# Substitutions in a nanobody against a Trichoplax DUF4440 protein

The most distinctive residue of this site is a helix glutamate, which the starting nanobody met with arginines from CDR1 and CDR3. It belongs to a DUF4440 domain-containing protein from Trichoplax. Nothing here was measured: structures and binding effects alike are computational predictions.

Target: MASGSESDIGDKISKASKKFHDTLNSNNLDEIKSMYTSDATLMPHGYESVIGNEAITEFYRSLKREGATHGKVSMVEWGAIGHDLLFERGTFTVYTKEGVPIDVGKYVTIWKEIDQELKAYIDIANSNSRNSSN

Starting nanobody: QVQLVESGGGLVQPGGSLRLSCVDSRSISSYIRLNWYRQAPGKERELVAALILHSYTKYADSVKGRFTISRDNAKNTVYLQMRDLKPEDTAVYYCNLRDILTGENTPWGQGTQVTVSS

The predicted pose of the binder on its target:
């Protein structure tokens, strides 16, 4: 009899998500590479897709360089979509080092289980912002 | 070879408006930071406006409230809308874009001249 399966999934996602976002908020972005699959895709609002964990790491390094220093997320929903694929969706806010909010939006992350670890496989962010060319 | 083409400059009276355009051979969705600079005779090139990420903007104090930077991904164009132009806005205007992945800026183009005089 399988028991605790849904609780186990939620715990896995929560742990992976927390570790991922704590790592993003730190100055140690080299660990981000290992938190994505090697063939992962990041889909940031307003930019072309960023393919591969090396390129994704450089994308986050560029964000930090430009002053998008840290973020907060609130997970809204999670679940399984296949035997090794899990999803999470939620909201985010990105801040400057002075604490000024510069982006607010929502996201979906598809997690892939590899060797009993969750790694981000597909990651999409969609800003709520309205700029003058929308 | 990356070549930016700035356009839309001209001669305008004080209080007038111009919209500058910048077109690049690469998709502007490849750049994390979109900048407009200007250089007046005898002065150093200065940052006028920046668009970072997709909506985070910065402006020089001298142009706040008068200039607006924007982008149109479909037209592959970066804009600088200039309103309430003043003689001190007279300069050659350059766009300069920073690559998402390499962190390298585009080479400087020829720029577009804006002249504000009566």
């Amino acid at each position: 009899m399988a028991s605790g399966s849904e609780s186990d999934i939620g715990d896995k996602i929560s742990k992976a998500s927390k570790k991922f976002h704590d790592t993003l908020n730190s100055n140690n972005l080299d660990e981000i590479k290992s938190m994505y699959t090697s063939d992962a895709t990041l889909m940031p609002h307003g930019y072309e897709s960023v393919i591969g964990n090396e390129a994704i790491t450089e994308f986050y390094r560029s964000l930090k360089r430009e002053g998008a220093t840290h973020g907060k997320v609130s997970m809204v929903e999670w679940g399984a979509i296949g035997h090794d694929l899990l999803f999470e969706r939620g909201t985010f806010t990105v801040y400057t080092k002075e604490g000024v909010p510069i982006d607010v939006g929502k996201y979906v992350t598809i997690w892939k289980e590899i060797d009993q670890e969750l790694k981000a496989y597909i990651d999409i962010a969609n800003s709520n912002s309205r700029n003058s060319s929308n | 070879q990356v070549q930016l083409v700035e356009s839309g400059g001209g001669l305008v009276q004080p209080g007038g408006s111009l919209r500058l355009s910048c077109v690049d051979s690469r998709s502007i969705s490849s750049y994390i930071r979109l900048n407009w600079y200007r250089q007046a005779p005898g002065k150093e090139r200065e940052l006028v406006a920046a668009l970072i990420l997709h909506s985070y903007t910065k402006y020089a104090d001298s142009v706040k409230g008068r200039f607006t930077i924007s982008r149109d991904n479909a037209k592959n164009t970066v804009y600088l809308q200039m309103r309430d132009l003043k003689p001190e806005d007279t300069a050659v205007y350059y766009c300069n874009l920073r690559d998402i992945l390499t962190g390298e800026n585009t080479p400087w183009g020829q720029g577009t001249q804006v002249t504000v005089s009566s």

Numbering is sequential along each chain, with no antibody scheme. At the start, binder R33 and R98 formed salt bridges with that glutamate, target E66, while binder I100 lay against target Y47 and F59. Each variant was built on and compared with the best design so far, called the reference.

## Variant 1: L51E + I100V

When L51E + I100V was modeled, the complex was stabilized. CDR2 position 51 made no steady target contact with either side chain. In CDR3, the smaller valine preserved the packing on target Y47 and F59 and the backbone hydrogen bond to S62.

The changes were elsewhere. Binder I32 reached target S62, and binder L53 exchanged its backbone hydrogen bond to target Y47 for packing on E66 and A68. Binder S29 and I52 lost their packing on target Y47 and E66, respectively. The loops may have settled differently, though neither substitution can be credited alone. This became the reference.

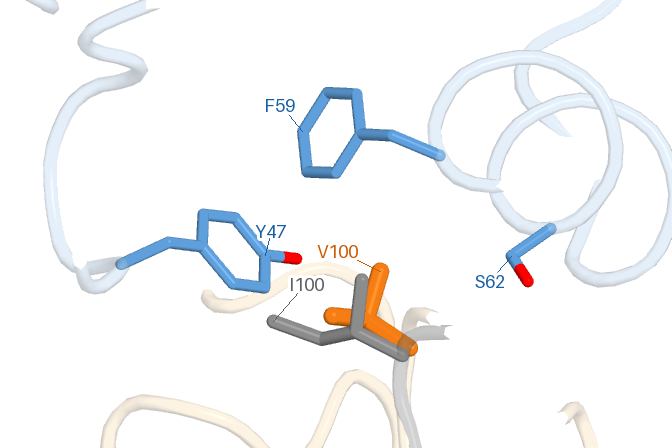
I100V near target Y47, F59 and S62, with the old side chain gray, the new one orange and target residues blue. Each close-up shows one of several predicted models, with close polar atoms joined by dashes; the text goes by what most predictions agree on, which may be fewer bonds.

## Variant 2: H54Y + Y56F

For H54Y + Y56F, the predicted outcome was a large loss of affinity. In CDR2, H54 had rested on target G46 and Y47, and Y56 on I102. The variant could not be placed reliably, so its contacts are unknown. Phenylalanine only removes a hydroxyl, whereas tyrosine is longer than histidine and may have crowded the target loop. The reference stood.

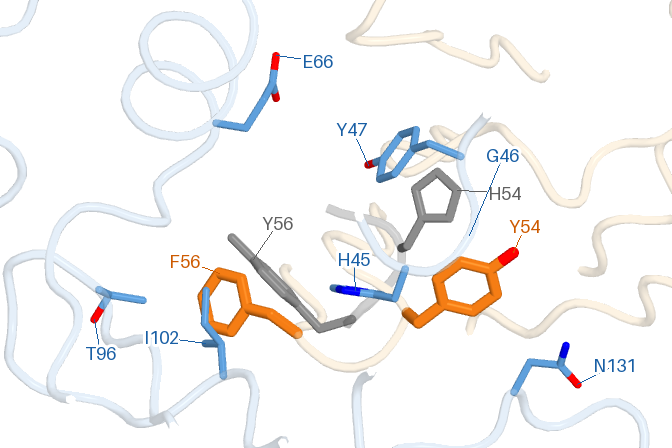
H54Y and Y56F with target G46, Y47 and I102.

## Variant 3: S29I + E51T + D99Q + L101V

After S29I + E51T + D99Q + L101V, the nanobody was predicted to hold on far more loosely, with no dependable binding mode. Binder S29 and D99 had only grazed the target, and E51 had no steady partner. L101 in CDR3, however, had packed on target V50 and F59. Valine may be too short for that hydrophobic patch, but the other substitutions prevent a firm assignment. None was kept.

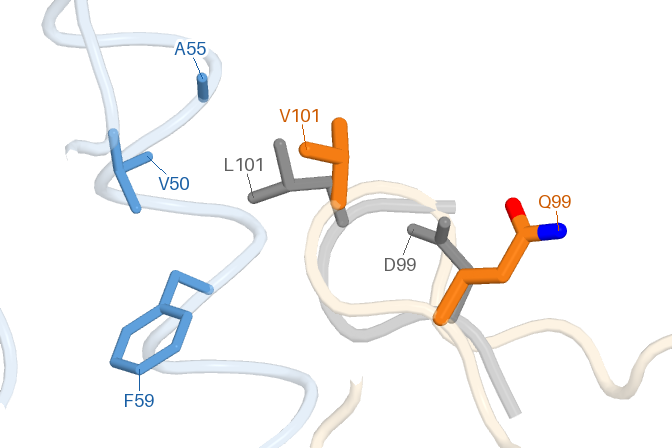
L101V and D99Q, shown with target V50, A55 and F59.

## Variant 4: S55R + G103F

S55R + G103F was probably a much better binder, by the prediction. In CDR2, S55 had only brushed target I102 and N134, while arginine reached the strand residue D103, packing against it and forming a salt bridge. In CDR3, G103 had scarcely met target R65, while phenylalanine lay across S62, R65 and E66. An aromatic ring can cover the nonpolar stems of such charged side chains.

Binder S29 and I52 regained target Y47 and E66, respectively, although binder Y56 left target I102. Both new side chains plausibly helped, and the pair entered the reference.

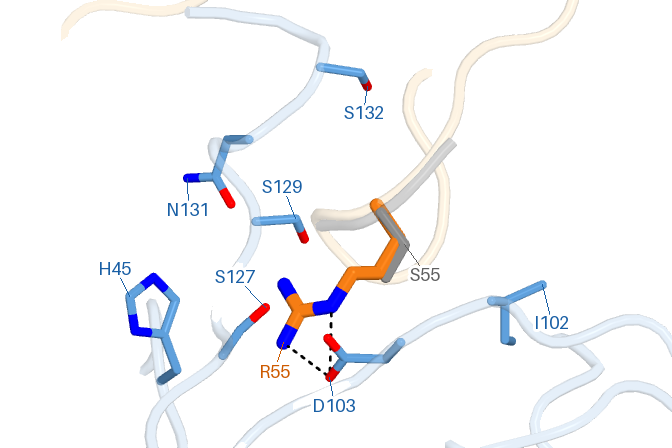
S55R with target I102, D103 and S127.

## Variant 5: L53F + F103D

The predicted effect of L53F + F103D was much weaker binding, and no convincing pose emerged. CDR2 L53 had nestled against target L63, E66 and A68, where a rigid ring might not fit. Aspartate at binder 103 removed the aromatic cover from the helix and probably put negative charge near target E66, a cost the neighboring R65 may not have offset. The reference was unchanged.

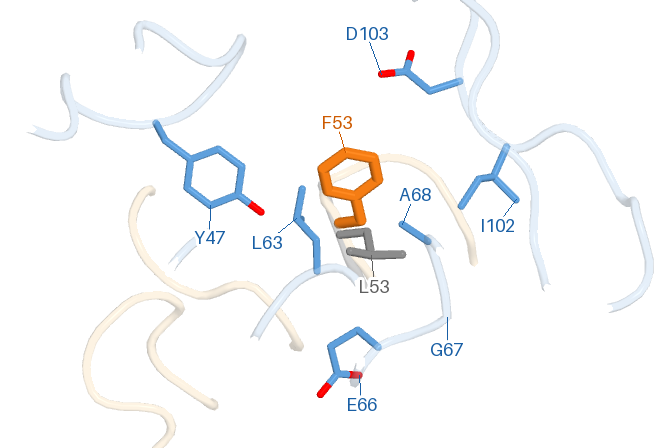
L53F among target L63, E66 and A68.

## Variant 6: S29E + E51L + H54S + F103D

Incorporating S29E + E51L + H54S + F103D was expected to reduce affinity sharply. In the reference, binder S29 touched target Y47, E51 now hydrogen-bonded to S133, and H54 packed on G46 and Y47 while hydrogen-bonding to the G46 backbone. Leucine cannot make that side-chain bond at 51, serine offers little reach at 54, and glutamate at 29 might repel target E48. The F103 ring was also gone. With no trustworthy pose to separate these possibilities, the set was dropped.

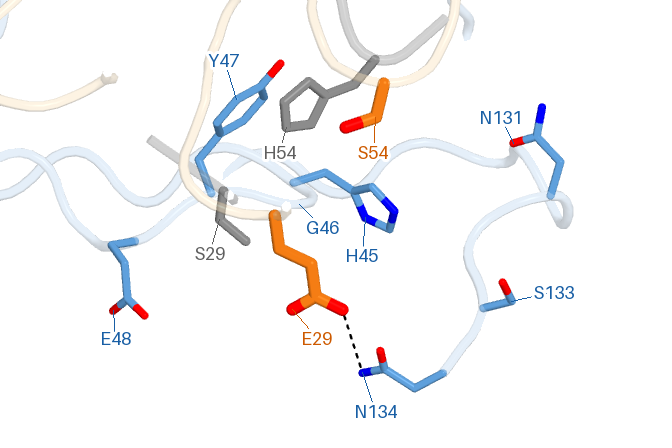
H54S and S29E beside target G46, Y47 and E48.

## Variant 7: E51L + L53M + V100P + F103G

Modeling E51L + L53M + V100P + F103G left the complex strongly destabilized and its arrangement uncertain. Binder V100 had made a backbone hydrogen bond to target S62, and proline, which lacks an amide hydrogen and restricts the backbone, could have disrupted it. Glycine removed the ring at 103, and leucine removed the group that bonded to target S133. The methionine, replacing a leucine on target L63, could not be judged in that company. Nothing was carried forward.

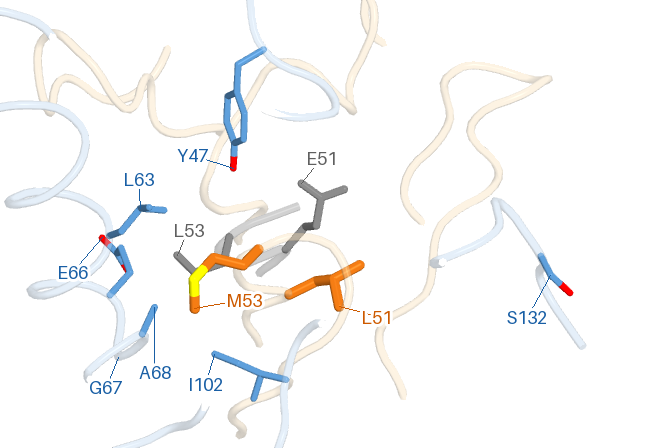
L53M and E51L, shown with target L63, E66, A68 and S132.

## Variant 8: Y56G + L101V

The prediction for Y56G + L101V was a steep drop in affinity, without a credible pose. Binder L101 had been packing on target A55 and F59, so valine may again have fallen short. Binder Y56 only skimmed target E66 and S132, but glycine could have loosened CDR2 itself. The reference stayed.

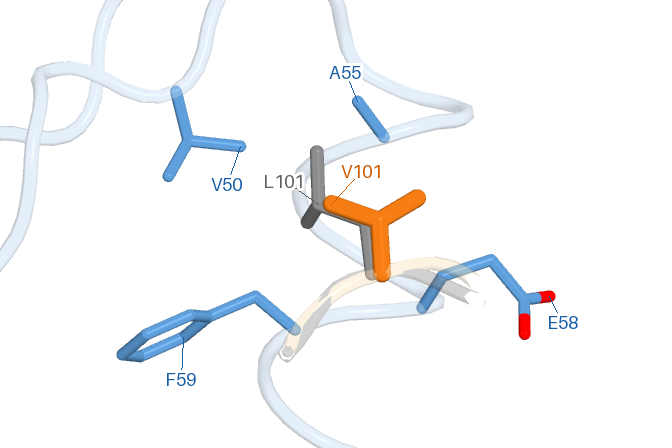
L101V laid onto the earlier design's pose, with target V50, A55 and F59.

## Variant 9: S29N + L34F + L53M + Y56F

With S29N + L34F + L53M + Y56F, the nanobody was predicted to grip more tightly than the reference. In CDR1, S29 had packed only on target Y47, whereas asparagine spread over G46, Y47 and E48 and made a backbone-to-backbone hydrogen bond with E48. Position 34 had no steady target contact before or after.

Flexible M53 kept target L63 and E66 and touched G67 in place of A68. F56 restored packing on target I102, a natural partner for a nonpolar ring. L53M and Y56F had both appeared in losing variants, so those losses probably reflected their companions or context. All four entered the reference, with the credit unresolved.

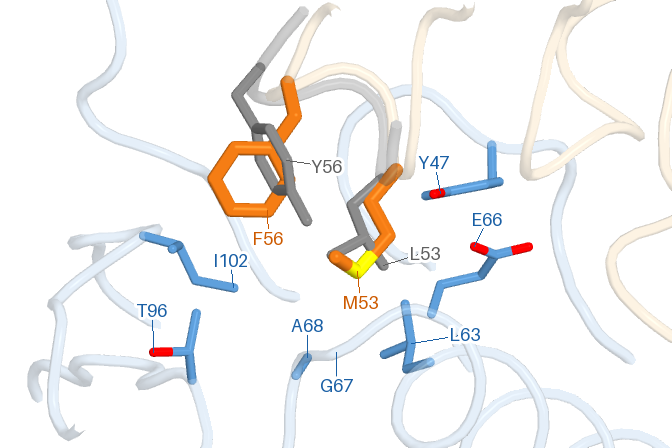
L53M and Y56F with target L63, E66, G67 and I102.

## Variant 10: N29S + F103G

N29S + F103G was computed to be, in all likelihood, a much worse binder. Serine lost target G46 but kept Y47, E48 and the backbone hydrogen bond, so that bond did not require asparagine. Glycine gave up the packing on target S62, R65 and E66, retaining only a glancing touch on R65. Binder H54 gained a backbone hydrogen bond with target S132, evidently too little to compensate. The missing ring is the likelier cause, although it was not tested alone. The reference kept N29 and F103.

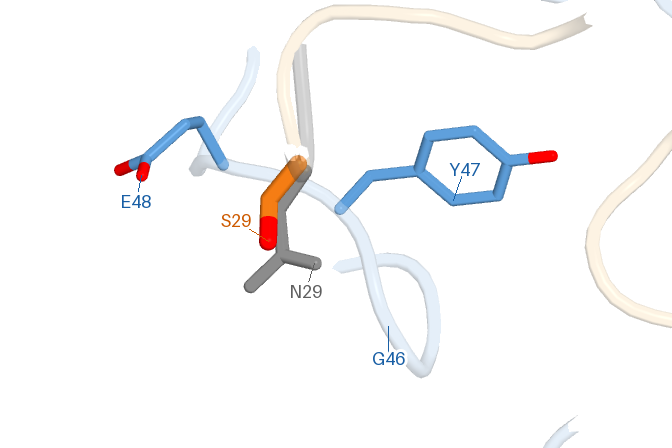
N29S against target G46, Y47 and E48.

## Variant 11: Y31R + M53I

The expected effect of Y31R + M53I was far weaker predicted binding, with no well-defined complex. CDR1 Y31 had hardly touched target Y47, so its contacts explain little. Binder M53 had lain against target L63, E66 and G67. Isoleucine branches next to the backbone and may fit there less well than leucine or methionine. Neither substitution was retained.

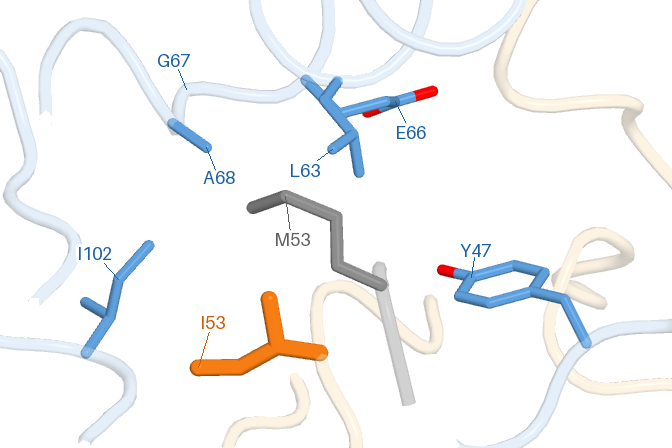
M53I laid onto the earlier design's pose, with target L63, E66 and G67.

## Variant 12: R55N + R98N

Introducing R55N + R98N cut predicted affinity heavily, and the nanobody found no reliable placement. Binder R55 had formed a salt bridge with target D103, and CDR3 R98 with target E66. Asparagine is shorter and neutral, so losing this charge pairing is the natural inference, though the share of each arginine is unknown. Both stayed in the reference.

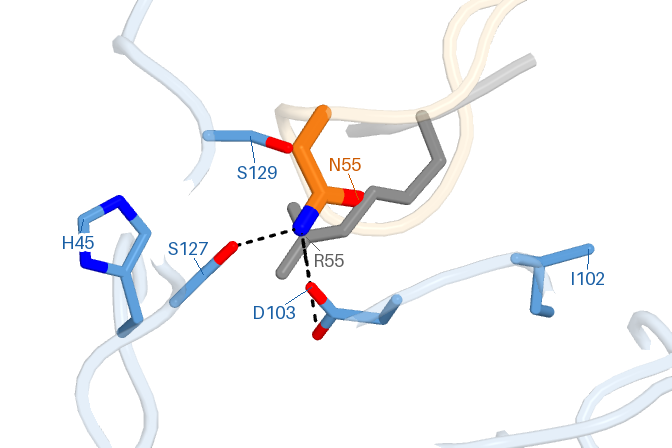
R55N near target I102, D103 and S127.

## Variant 13: R98V + L101R

When R98V + L101R was modeled, the complex was greatly destabilized and its geometry unresolved. Valine could not replace the salt bridge from binder R98 to target E66. Arginine at 101 brought charge to where leucine had covered target V50, A55 and F59. Net charge was preserved, which suggests that placement mattered more than the total. The variant was set aside.

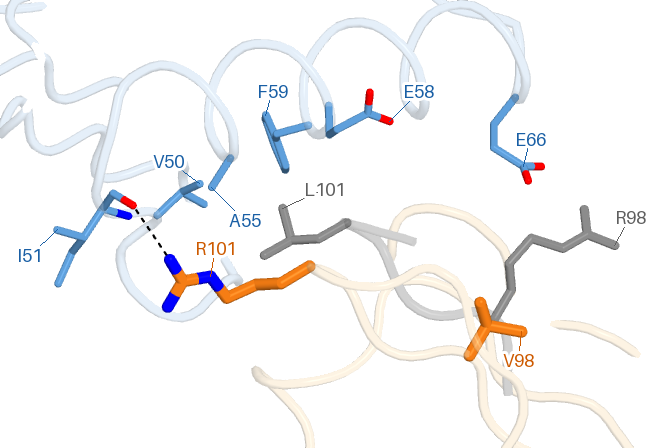
L101R and R98V with target V50, A55, F59 and E66.

## Variant 14: Y31M + I32V + R55G + F103E

For Y31M + I32V + R55G + F103E, the computed result was a major affinity loss, with no pose worth interpreting. Binder Y31 had been peripheral, but CDR1 I32 had packed on target S62, L63 and E66, which valine might cover less fully. Glycine removed the partner of target D103, and glutamate replaced a ring with an acid near target E66. Any of these could have contributed, and the reference held.

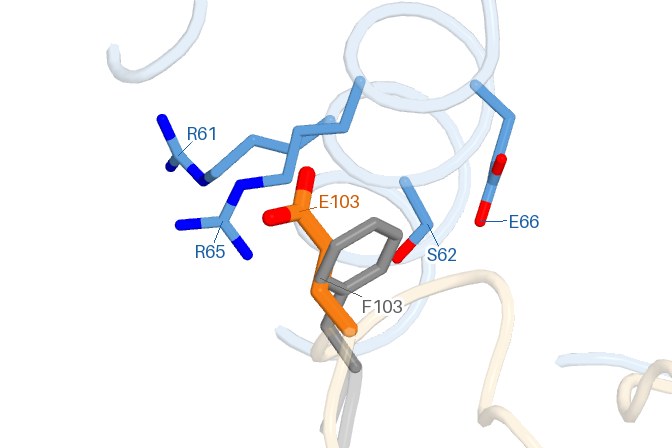
F103E laid onto the earlier design's pose, with target S62, R65 and E66.

## Variant 15: S30D + Y31W + I32Q + F103M

After S30D + Y31W + I32Q + F103M, the modeled hold was far looser and the binding mode unclear. Binder S30 had sat at the edge of target E48, which could repel aspartate, and Y31 at the edge of Y47. Glutamine put a polar group where I32 had met target L63, while methionine lacked the flat face of F103. The causes could not be separated, and the set was discarded.

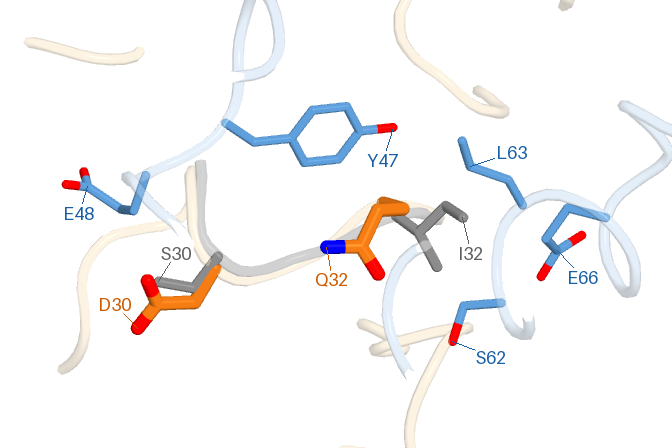
I32Q and S30D laid onto the earlier design's pose, with target E48, S62, L63 and E66.

## What the predictions favor

Variant 9 was the best overall, with a confidently modeled interface and much stronger predicted binding than the start. It carried S29N + L34F + L51E + L53M + S55R + Y56F + I100V + G103F.

Final nanobody: QVQLVESGGGLVQPGGSLRLSCVDSRSINSYIRFNWYRQAPGKERELVAAEIMHRFTKYADSVKGRFTISRDNAKNTVYLQMRDLKPEDTAVYYCNLRDVLTFENTPWGQGTQVTVSS

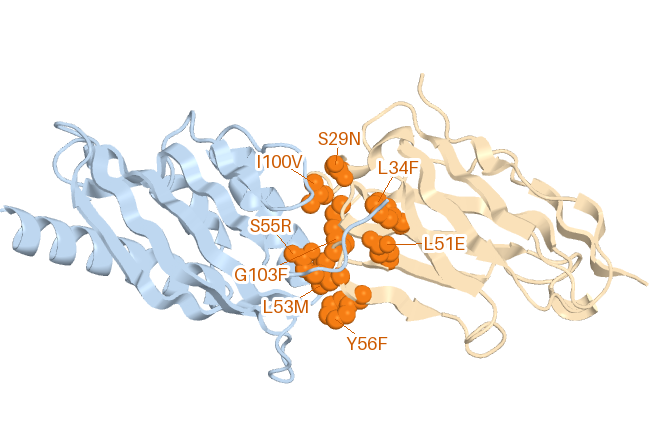
The final complex, with the target pale blue, the binder pale orange and side chains that differ from the start as orange spheres.

The predictions favor pairing this target's acids with arginines: binder R33 and R98 at target E66, and binder R55 at target D103. Around E66, they favor nonpolar packing from binder I32, I52 and M53, with a ring at binder 103 across target S62, R65 and E66. Target F59 and its neighbors suit aliphatic side chains such as binder V100 and L101, and target I102 suits binder F56. The target's G46 to E48 loop suits hydrogen-bonding partners, here binder S27, H54 and the backbone of N29.

Because substitutions always came in groups, the cautions are inferences. On the binder, the predictions argue against removing the salt-bridging arginines, replacing F103, shortening or charging L101, putting proline at 100, using phenylalanine or isoleucine at 53, and placing acids near target E48 or E66.